Side-chain substitutions in a nanobody against T cell receptor gamma variable 5

An exposed β-strand edge poses a particular problem in recognition: a partner must line up with its backbone while accommodating the side chains around it. On T cell receptor gamma variable 5, those side chains include aromatic rings and, where the strand runs into a loop, an acid next to a base.

The target sequence is: KSSNLEGGTKSVTRPTRSSAEITCDLTVINAFYIHWYLHQEGKAPQRLLYYDVSNSKDVLESGLSPGKYYTHTPRRWSWILILRNLIENDSGVYYCATWDR

The starting nanobody is: QVQLQESGGGLVQAGGSLRLSCTTSGFTVSGYALSWFRQAPGEEREFVGAILWILGITDYADSVKGRFTISRDNAKNTFYLQMNSLKTEDTAVYYCAKAAKSLMARRPEYVDYWGQGTQVTVSS

Predicted structure:
Amino acid sequence: KSSNLEGGTKSVTRPTRSSAEITCDLTVINAFYIHWYLHQEGKAPQRLLYYDVSNSKDVLESGLSPGKYYTHTPRRWSWILILRNLIENDSGVYYCATWDR
Amino acid sequence: QVQLQESGGGLVQAGGSLRLSCTTSGFTVSGYALSWFRQAPGEEREFVGAILWILGITDYADSVKGRFTISRDNAKNTFYLQMNSLKTEDTAVYYCAKAAKSLMARRPEYVDYWGQGTQVTVSS
């Protein structure tokens, strides 16, 4: 079994129960919040979480499992969404976005 | 080469409506948020609203919420600003704008490309 994950314009296939990384291709400094969205075929897009840059803290949408999603910042202005324990329902296209306020 | 072209500006009476269009070319629009800004004489360009193209998520300045609506037409690579209940303080040159991938730019300094602008004049 595998999950097909896509970050913006890139597609990644991973086995179930493994982990995946989705890189945010933003190049703008001074972001306050990094929002992560999932869009699956036939469904409305959904926000999964946002990362509060000032507090270094992920804020998950209601009903999502703690520990499933994590924003990794290996260096300043670099944003990676870590997904753990992949299942087929994780398949879809992942997007990041920020507002410059 | 990136191009943004506004159209639809004009003279309208207060309380009226006007629809602006911005046609885009030279980039794959789905990876971007696109914005409307406006500039009144003697003032800085100010944010009006934006759309994150692929997701259809919009954001608006407080001064226009409930009156202005942004939409897009994927087939035409065009997005729109529907302006209702116009006020004389909405008089300005309106610009469409493109920033870096996945950035909803609310400040002009983050805009990479501007359109030429279209004049909207609201008379009392």
């Amino acid at each position: 079994k595998s999950s097909n994950l896509e970050g913006g314009t890139k597609s990644v296939t991973r086995p179930t129960r493994s982990s995946a990384e989705i890189t945010c291709d933003l190049t703008v400094i001074n972001a306050f919040y990094i929002h992560w969205y999932l869009h699956q075929e036939g469904k409305a897009p959904q926000r999964l979480l946002y990362y509060d840059v000032s507090n270094s803290k992920d804020v998950l949408e209601s009903g999502l499992s703690p520990g499933k999603y994590y924003t990794h910042t290996p260096r300043r202005w670099s944003w990676i969404l870590i997904l753990r324990n992949l299942i087929e329902n994780d398949s879809g296209v992942y997007y990041c976005a920020t507002w410059d306020r | 080469q990136v191009q943004l072209q506004e159209s639809g500006g004009g003279l309208v009476q207060a309380g009226g409506s006007l629809r602006l269009s911005c046609t885009t070319s030279g980039f794959t629009v789905s990876g971007y948020a696109l914005s409307w800004f406006r500039q009144a004489p003697g003032e800085e360009r100010e944010f009006v609203g934006a759309i994150l193209w692929i997701l259809g998520i919009t954001d608006y300045a407080d001064s226009v919420k409930g009156r202005f609506t942004i939409s897009r037409d994927n087939a035409k690579n065009t997005f729109y600003l529907q302006m209702n209940s116009l006020k004389t303080e909405d008089t300005a040159v309106y610009y469409c704008a493109k920033a870096a991938k996945s950035l909803m730019a609310r400040r002009p300094e983050y805009v990479d490309y501007w359109g030429q602008g279209t004049q909207v004049t609201v008379s009392s």

All structures here are predicted, and every outcome is computed from those models rather than measured. Residues are numbered sequentially along each chain, not by an antibody convention. Each variant is made from, and compared with, the best design so far, called the parent.

At the start, the binder's CDR3 pairs with the backbone of target Thr98 through Ser102 and Met104, while its Arg106 and Arg107 make backbone hydrogen bonds to target Asp100. In CDR2, binder Ile54, Leu55 and Ile57 cover a patch around target Tyr37 and Tyr95.

The first variant, Arg107Ser in CDR3, looks like a wash in the prediction. Serine keeps the backbone hydrogen bond to target Asp100 and adds a bond through its hydroxyl. A backbone interaction needs no particular side chain, which may explain why the long cation is dispensable here. The parent is retained.

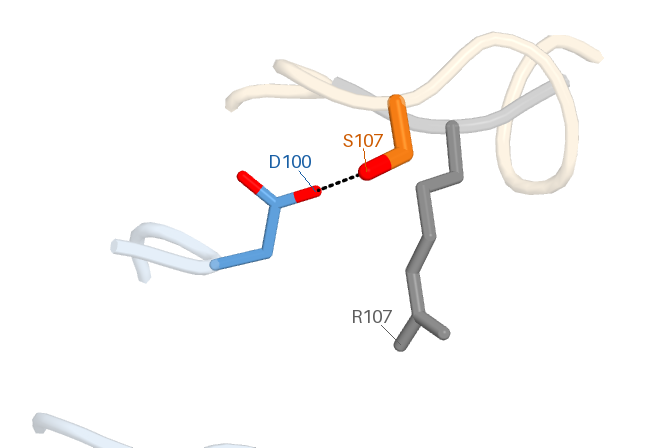
Arg107Ser beside target Asp100, with the old side chain in gray, the new one in orange and the target in blue. The close-ups each come from a single predicted structure, whose polar contacts are dashed; the text goes by what most predictions agree on, which may be fewer bonds.

With Ser102Gly, predicted binding holds about steady against the parent. This CDR3 position loses its contact with target Leu26 but stays paired with target Thr98, and the binder shifts to touch target Lys1 and Ser2. The small serine side chain apparently contributes little that cannot be made up elsewhere. Serine stays.

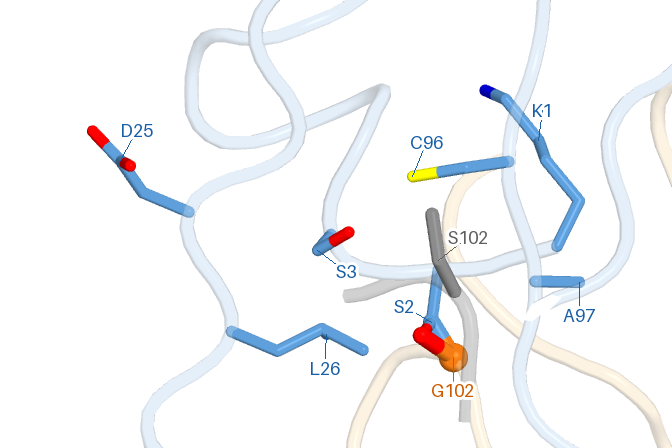
Ser102Gly near target Ser2, Leu26, Cys96 and Ala97.

The computed outcome of Leu55Tyr is a greatly destabilized complex. In the parent, this CDR2 leucine nestles among target Tyr37, His39, Pro45 and Tyr95; the variant yields no reliable binding arrangement. A long, rigid phenol may simply not fit a hollow that suits a branched aliphatic group, and the substitution is dropped.

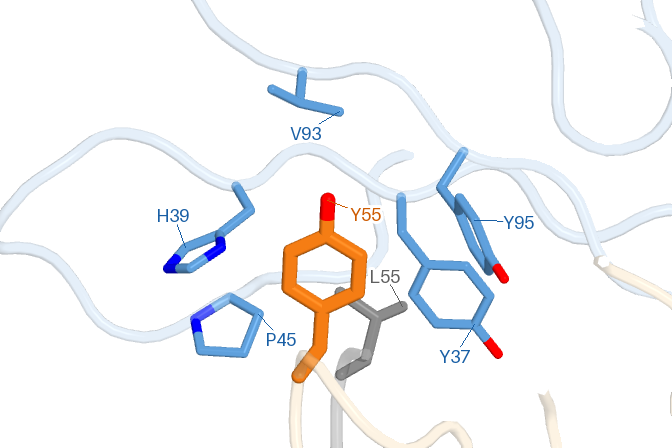
Leu55Tyr among target Tyr37, His39, Pro45 and Tyr95.

It would seem that Leu55Phe with Met104Ile leaves predicted affinity far lower. The variant cannot be placed on the target with confidence and is set aside. A ring at binder position 55 is again suspect, this time without a hydroxyl. However, Met104 pairs with target Thr98 and lies against target Trp99, and a β-branched replacement could disturb either contact, so the blame cannot be assigned.

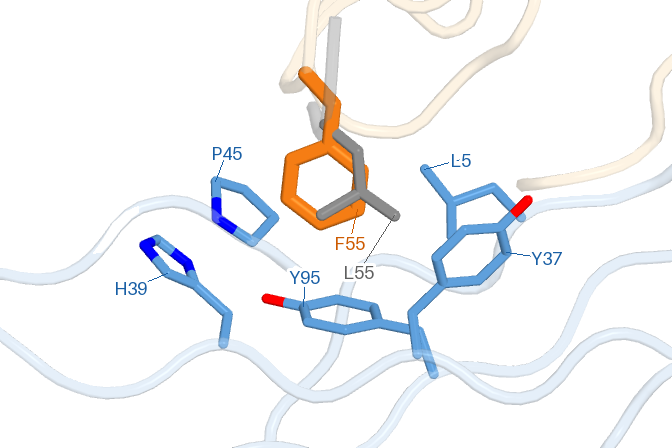
Leu55Phe with target Leu5, Tyr37, His39, Pro45 and Tyr95.

With Ser102Phe and Leu103Ser introduced, the modelled affinity rises. Where serine touched target Leu26, phenylalanine lies against target Tyr95 and Ala97, with the backbone pairing intact. Binder position 103 exchanges nonpolar contact with target Val28 and Thr98 for a hydrogen bond to that threonine. Neighbors in an extended chain point in opposite directions, so the pair plausibly buries a ring on one face and satisfies a hydroxyl on the other. Both substitutions are carried forward and share the credit.

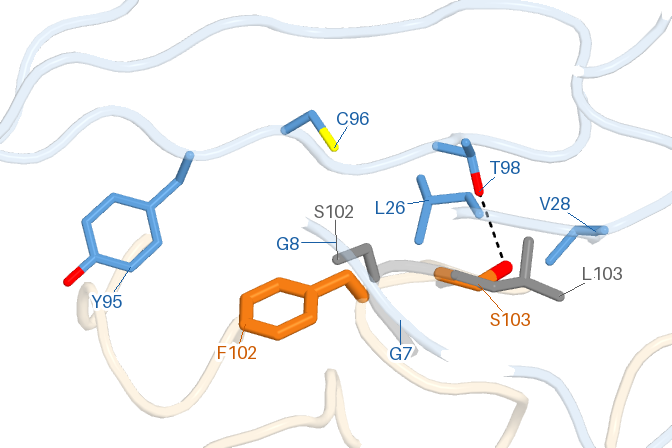
Ser102Phe and Leu103Ser with target Leu26, Val28, Tyr95 and Thr98.

The Ser30Asp variant looks neither better nor worse in the model. Neither residue at this CDR1 position makes lasting contact with the target, so the added charge seems to have nothing to act on. Despite small changes in the CDR3 contacts, the parent stands.

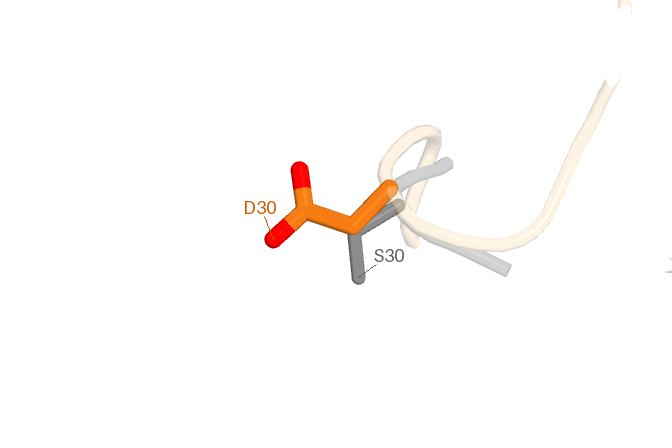
Ser30Asp, with no target residue near enough to be drawn.

With Val111Tyr, predicted binding deteriorates sharply against the parent. The CDR3 valine has no persistent target contact, yet the variant finds no convincing docked position and is not kept. The contacts do not explain the loss, although a bulky ring might alter how the loop folds in this sequence.

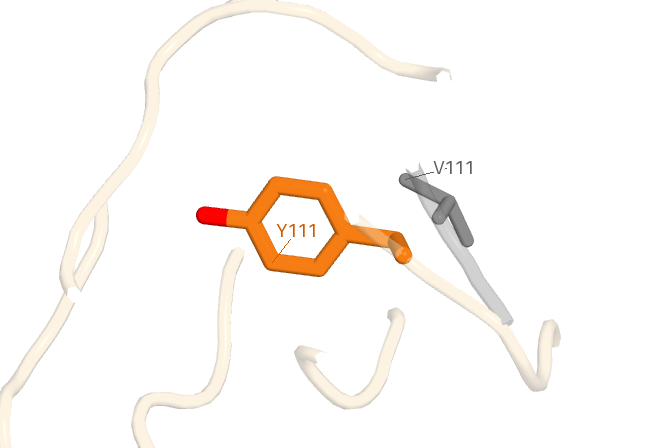
Val111Tyr, with the old binder laid onto the new pose and no target residue within drawing range.

The expected outcome of Asp59Trp is a less stable complex. Both side chains at this CDR2 position rest against target Trp99, so the indole finds no new partner. Contacts appear elsewhere, but binder Arg106 loses its backbone hydrogen bond to target Asp100 and its contact with target Arg101. The extra bulk may ease that end of the interface apart. Aspartate is retained.

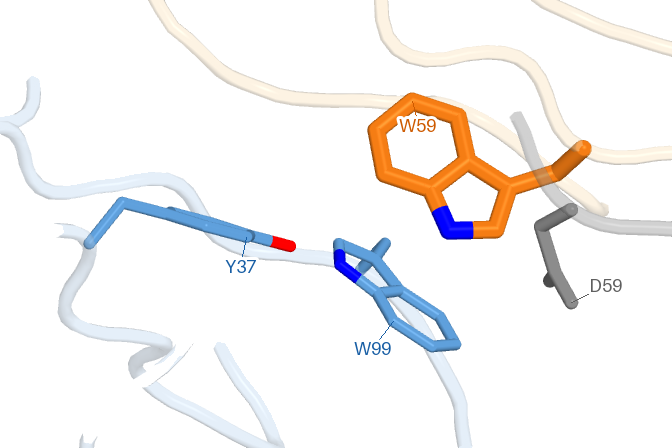
Asp59Trp beside target Tyr37 and Trp99.

Together, Ser30Asp, Ala100Gln, Pro108Leu and Val111Tyr appear to leave computed affinity much lower. Of the binder residues replaced, only Ala100 reaches the target, grazing its Val28, and the variant gives no dependable complex to inspect. The result resembles that of Val111Tyr alone, suggesting that the accompanying substitutions fail to relieve its effect. The parent is unchanged.

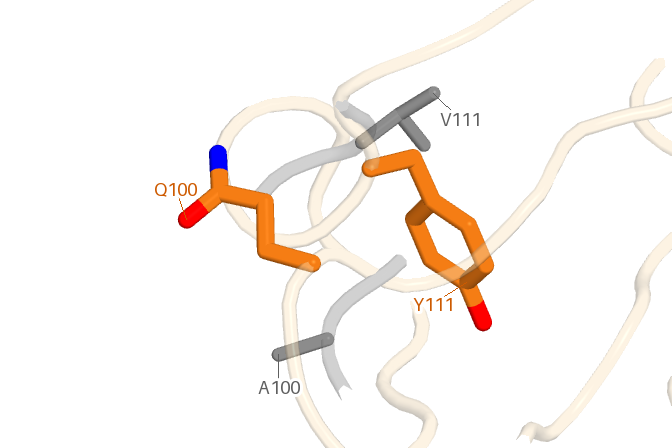
Ala100Gln and Val111Tyr, with the old binder superposed on the new pose and no target residue close enough to show.

With Ser30Asp, Ala99Gly, Pro108Leu and Val111Tyr introduced, predicted affinity rises. None of these positions holds a steady contact with the target before or after. Elsewhere, binder Ala105 settles against target Asp100, while Arg106, Arg107 and Tyr110 give up some packing. This set differs from the preceding one only in having Ala99Gly instead of Ala100Gln, so glycine may give CDR3 the room or flexibility to accommodate Tyr111. The whole set passes into the new parent.

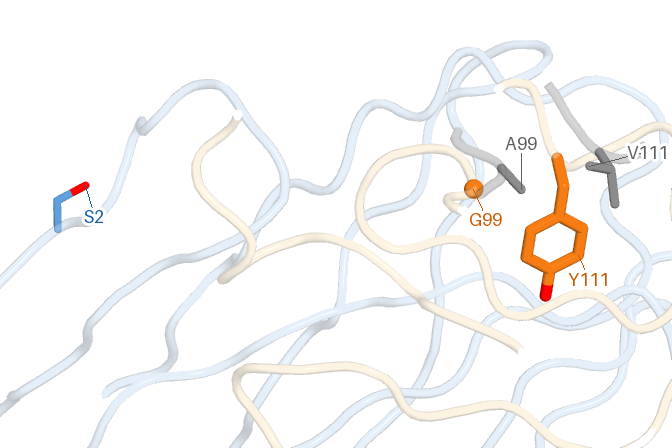
Val111Tyr and Ala99Gly, shown with target Ser2.

The variant combining Asp59Val and Tyr110Ile looks like a long step backward in the prediction. Valine still touches target Trp99, while binder position 110 moves from target Asp100 to target Val28. Meanwhile, binder Ser103 loses its hydrogen bond to target Thr98, and Met104 its backbone pairing with target Asp100. New packing elsewhere seems a poor exchange for these directional bonds. Neither substitution can be singled out, and neither is kept.

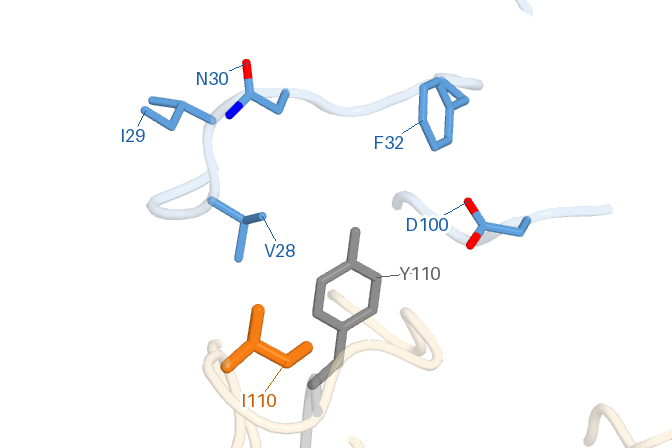
Tyr110Ile near target Val28, Asn30, Phe32 and Asp100.

With Phe102Leu, Met104Leu, Ala105Tyr and Tyr110Ser, modelled binding deteriorates relative to the parent. Binder Leu102 touches target Cys96 and Ala97 but no longer Tyr95, Leu104 loses both target Trp99 and the pairing with target Asp100, and Ser110 makes no lasting contact. The binder shifts, and although its new Tyr105 spreads over target Thr98, Trp99 and Asp100, this apparently does not repay the losses. The set is discarded.

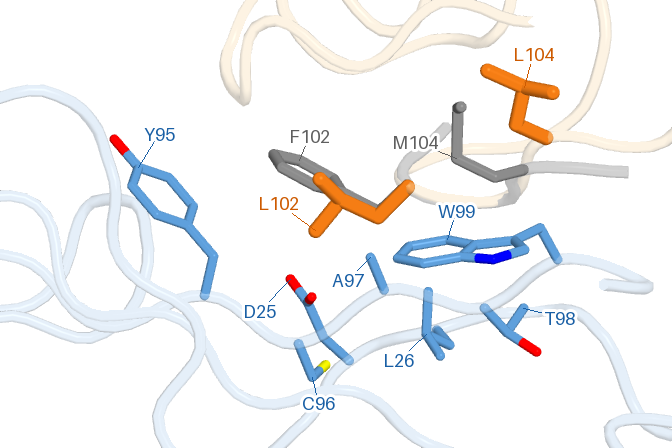
Phe102Leu and Met104Leu along target Tyr95, Cys96, Ala97, Thr98 and Trp99.

Arg106Glu is predicted to destabilize the complex. The parent's arginine lies against target Arg101, like charge beside like, and glutamate turns this into a salt bridge while preserving the backbone hydrogen bond to target Asp100. However, binder Ala105 and Tyr110 both lose contact with that aspartate. An exposed ion pair may gain too little to offset the lost packing and a carboxylate placed beside the target's own. Arginine stays.

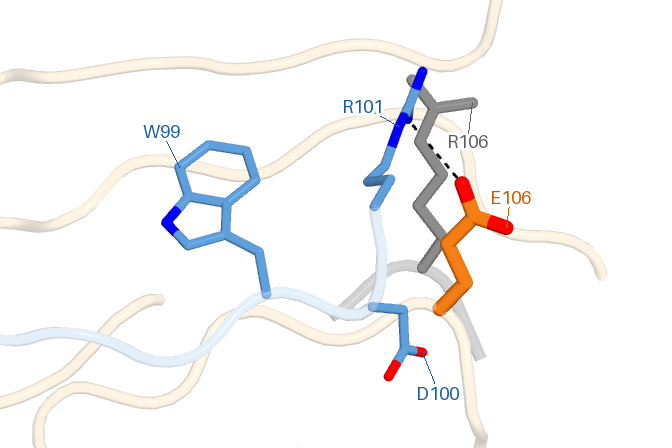
Arg106Glu with target Trp99, Asp100 and Arg101.

It would seem that Ala100Gln leaves predicted affinity slightly higher. Alanine only brushes target Val28, whereas the longer glutamine packs against it, a small gain in keeping with the small effect. The substitution is adopted. The resulting sequence differs from the poorly performing earlier Gln100 variant only by Ala99Gly, which shows that the glycine matters to the prediction in this background.

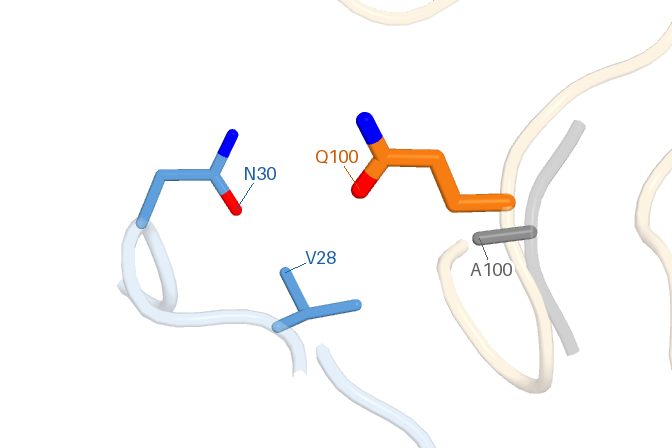
Ala100Gln beside target Val28 and Asn30.

With Ser103Leu and Arg107Asn introduced, computed affinity falls slightly. Leucine trades the hydrogen bond to target Thr98 for packing across target Val28, Thr98, Trp99 and Asp100, and asparagine keeps the backbone bond to that aspartate. The binder also shifts, separating its Asp59 from a salt bridge with target Arg101, its Gln100 from target Val28 and its Phe102 from target Ala97. Broader local contact seems to come at the expense of the overall fit, and the parent is kept.

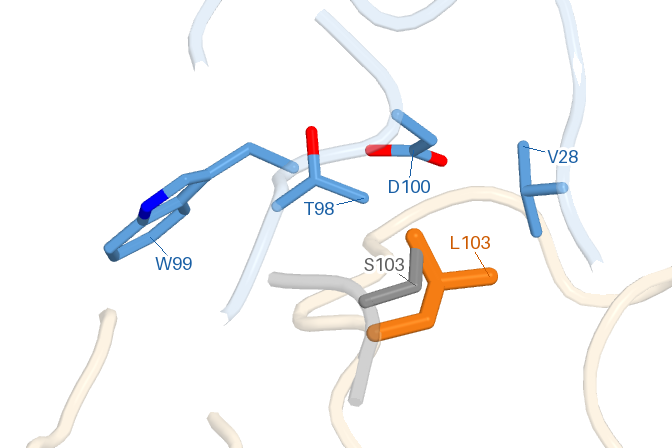
Ser103Leu with target Val28, Thr98, Trp99 and Asp100.

The variant carrying Phe102Gly, Ser103Leu, Met104Leu and Tyr111Val looks like a major step backward in the model. No trustworthy complex emerges, and it is dropped. In the parent, Phe102 lies among target Leu5, Leu26, Tyr95 and Ala97, Ser103 bonds to target Thr98, and Met104 covers target Trp99. Removing the ring while changing its neighbors probably undermines the paired segment, though an indirect effect from position 111 is also possible.

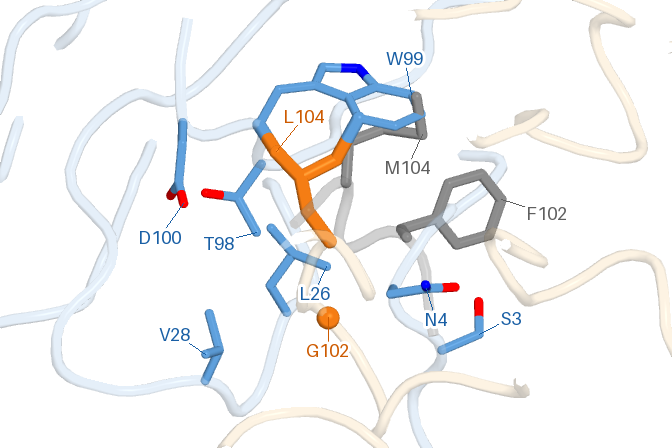
Phe102Gly and Met104Leu, with the old binder laid onto the new pose, near target Leu26, Val28, Thr98 and Trp99.

With Tyr110Leu, predicted binding improves over the parent. The tyrosine rests on target Asn30, whereas leucine only skims target Asp100, so direct contacts do not account for the gain. Leucine may let CDR3 settle more comfortably. Smaller size is no assurance, since isoleucine and serine here belonged to weaker variants, albeit alongside other substitutions. Leucine is kept.

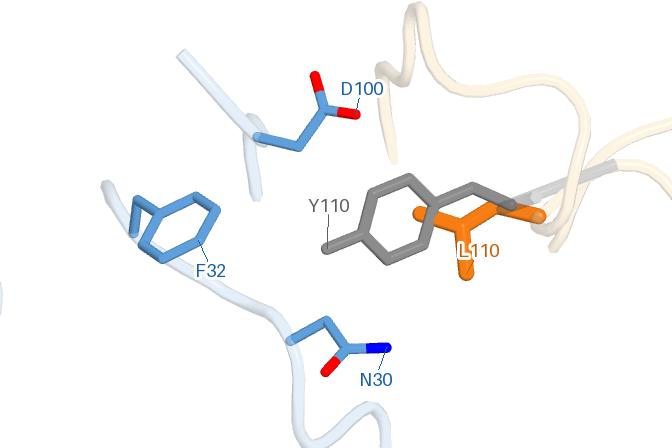
Tyr110Leu near target Asn30, Phe32 and Asp100.

This variant is the best design overall: QVQLQESGGGLVQAGGSLRLSCTTSGFTVDGYALSWFRQAPGEEREFVGAILWILGITDYADSVKGRFTISRDNAKNTFYLQMNSLKTEDTAVYYCAKGQKFSMARRLELYDYWGQGTQVTVSS

It carries Ser30Asp, Ala99Gly, Ala100Gln, Ser102Phe, Leu103Ser, Pro108Leu, Tyr110Leu and Val111Tyr. Its predicted binding is far better than that of the starting nanobody, although confidence in the modelled interface is only moderate.

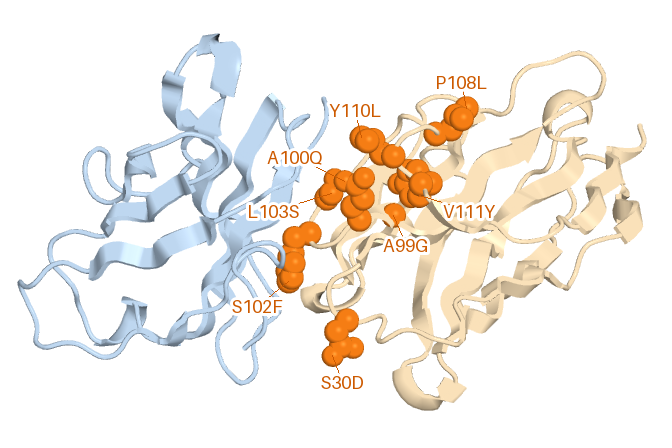
The whole final complex, with the target in pale blue, the binder in pale orange and the side chains that differ from the start as orange spheres.

The predictions favor a binder whose CDR3 pairs with the backbone of target Thr98 and Asp100 through positions 102 and 104. The preferred side chains along this segment are phenylalanine at 102 against target Tyr95 and Ala97, a small hydroxyl at 103 for target Thr98, and methionine at 104 over target Trp99. Glutamine at binder position 100 adds a little against target Val28. In CDR2, the models favor leucine at 55 between target Tyr37, Pro45 and Tyr95, and aspartate at 59 beside target Trp99 and Arg101. Residues with little or no contact also count: leucine is preferred to tyrosine at binder position 110, and Tyr111 fares well only in designs that also have Gly99.

The predictions argue against aromatic rings at binder position 55, tryptophan at 59 and charge reversal at 106. More generally, they disfavor added packing or a new salt bridge when it costs the contacts that hold CDR3 along the target strand.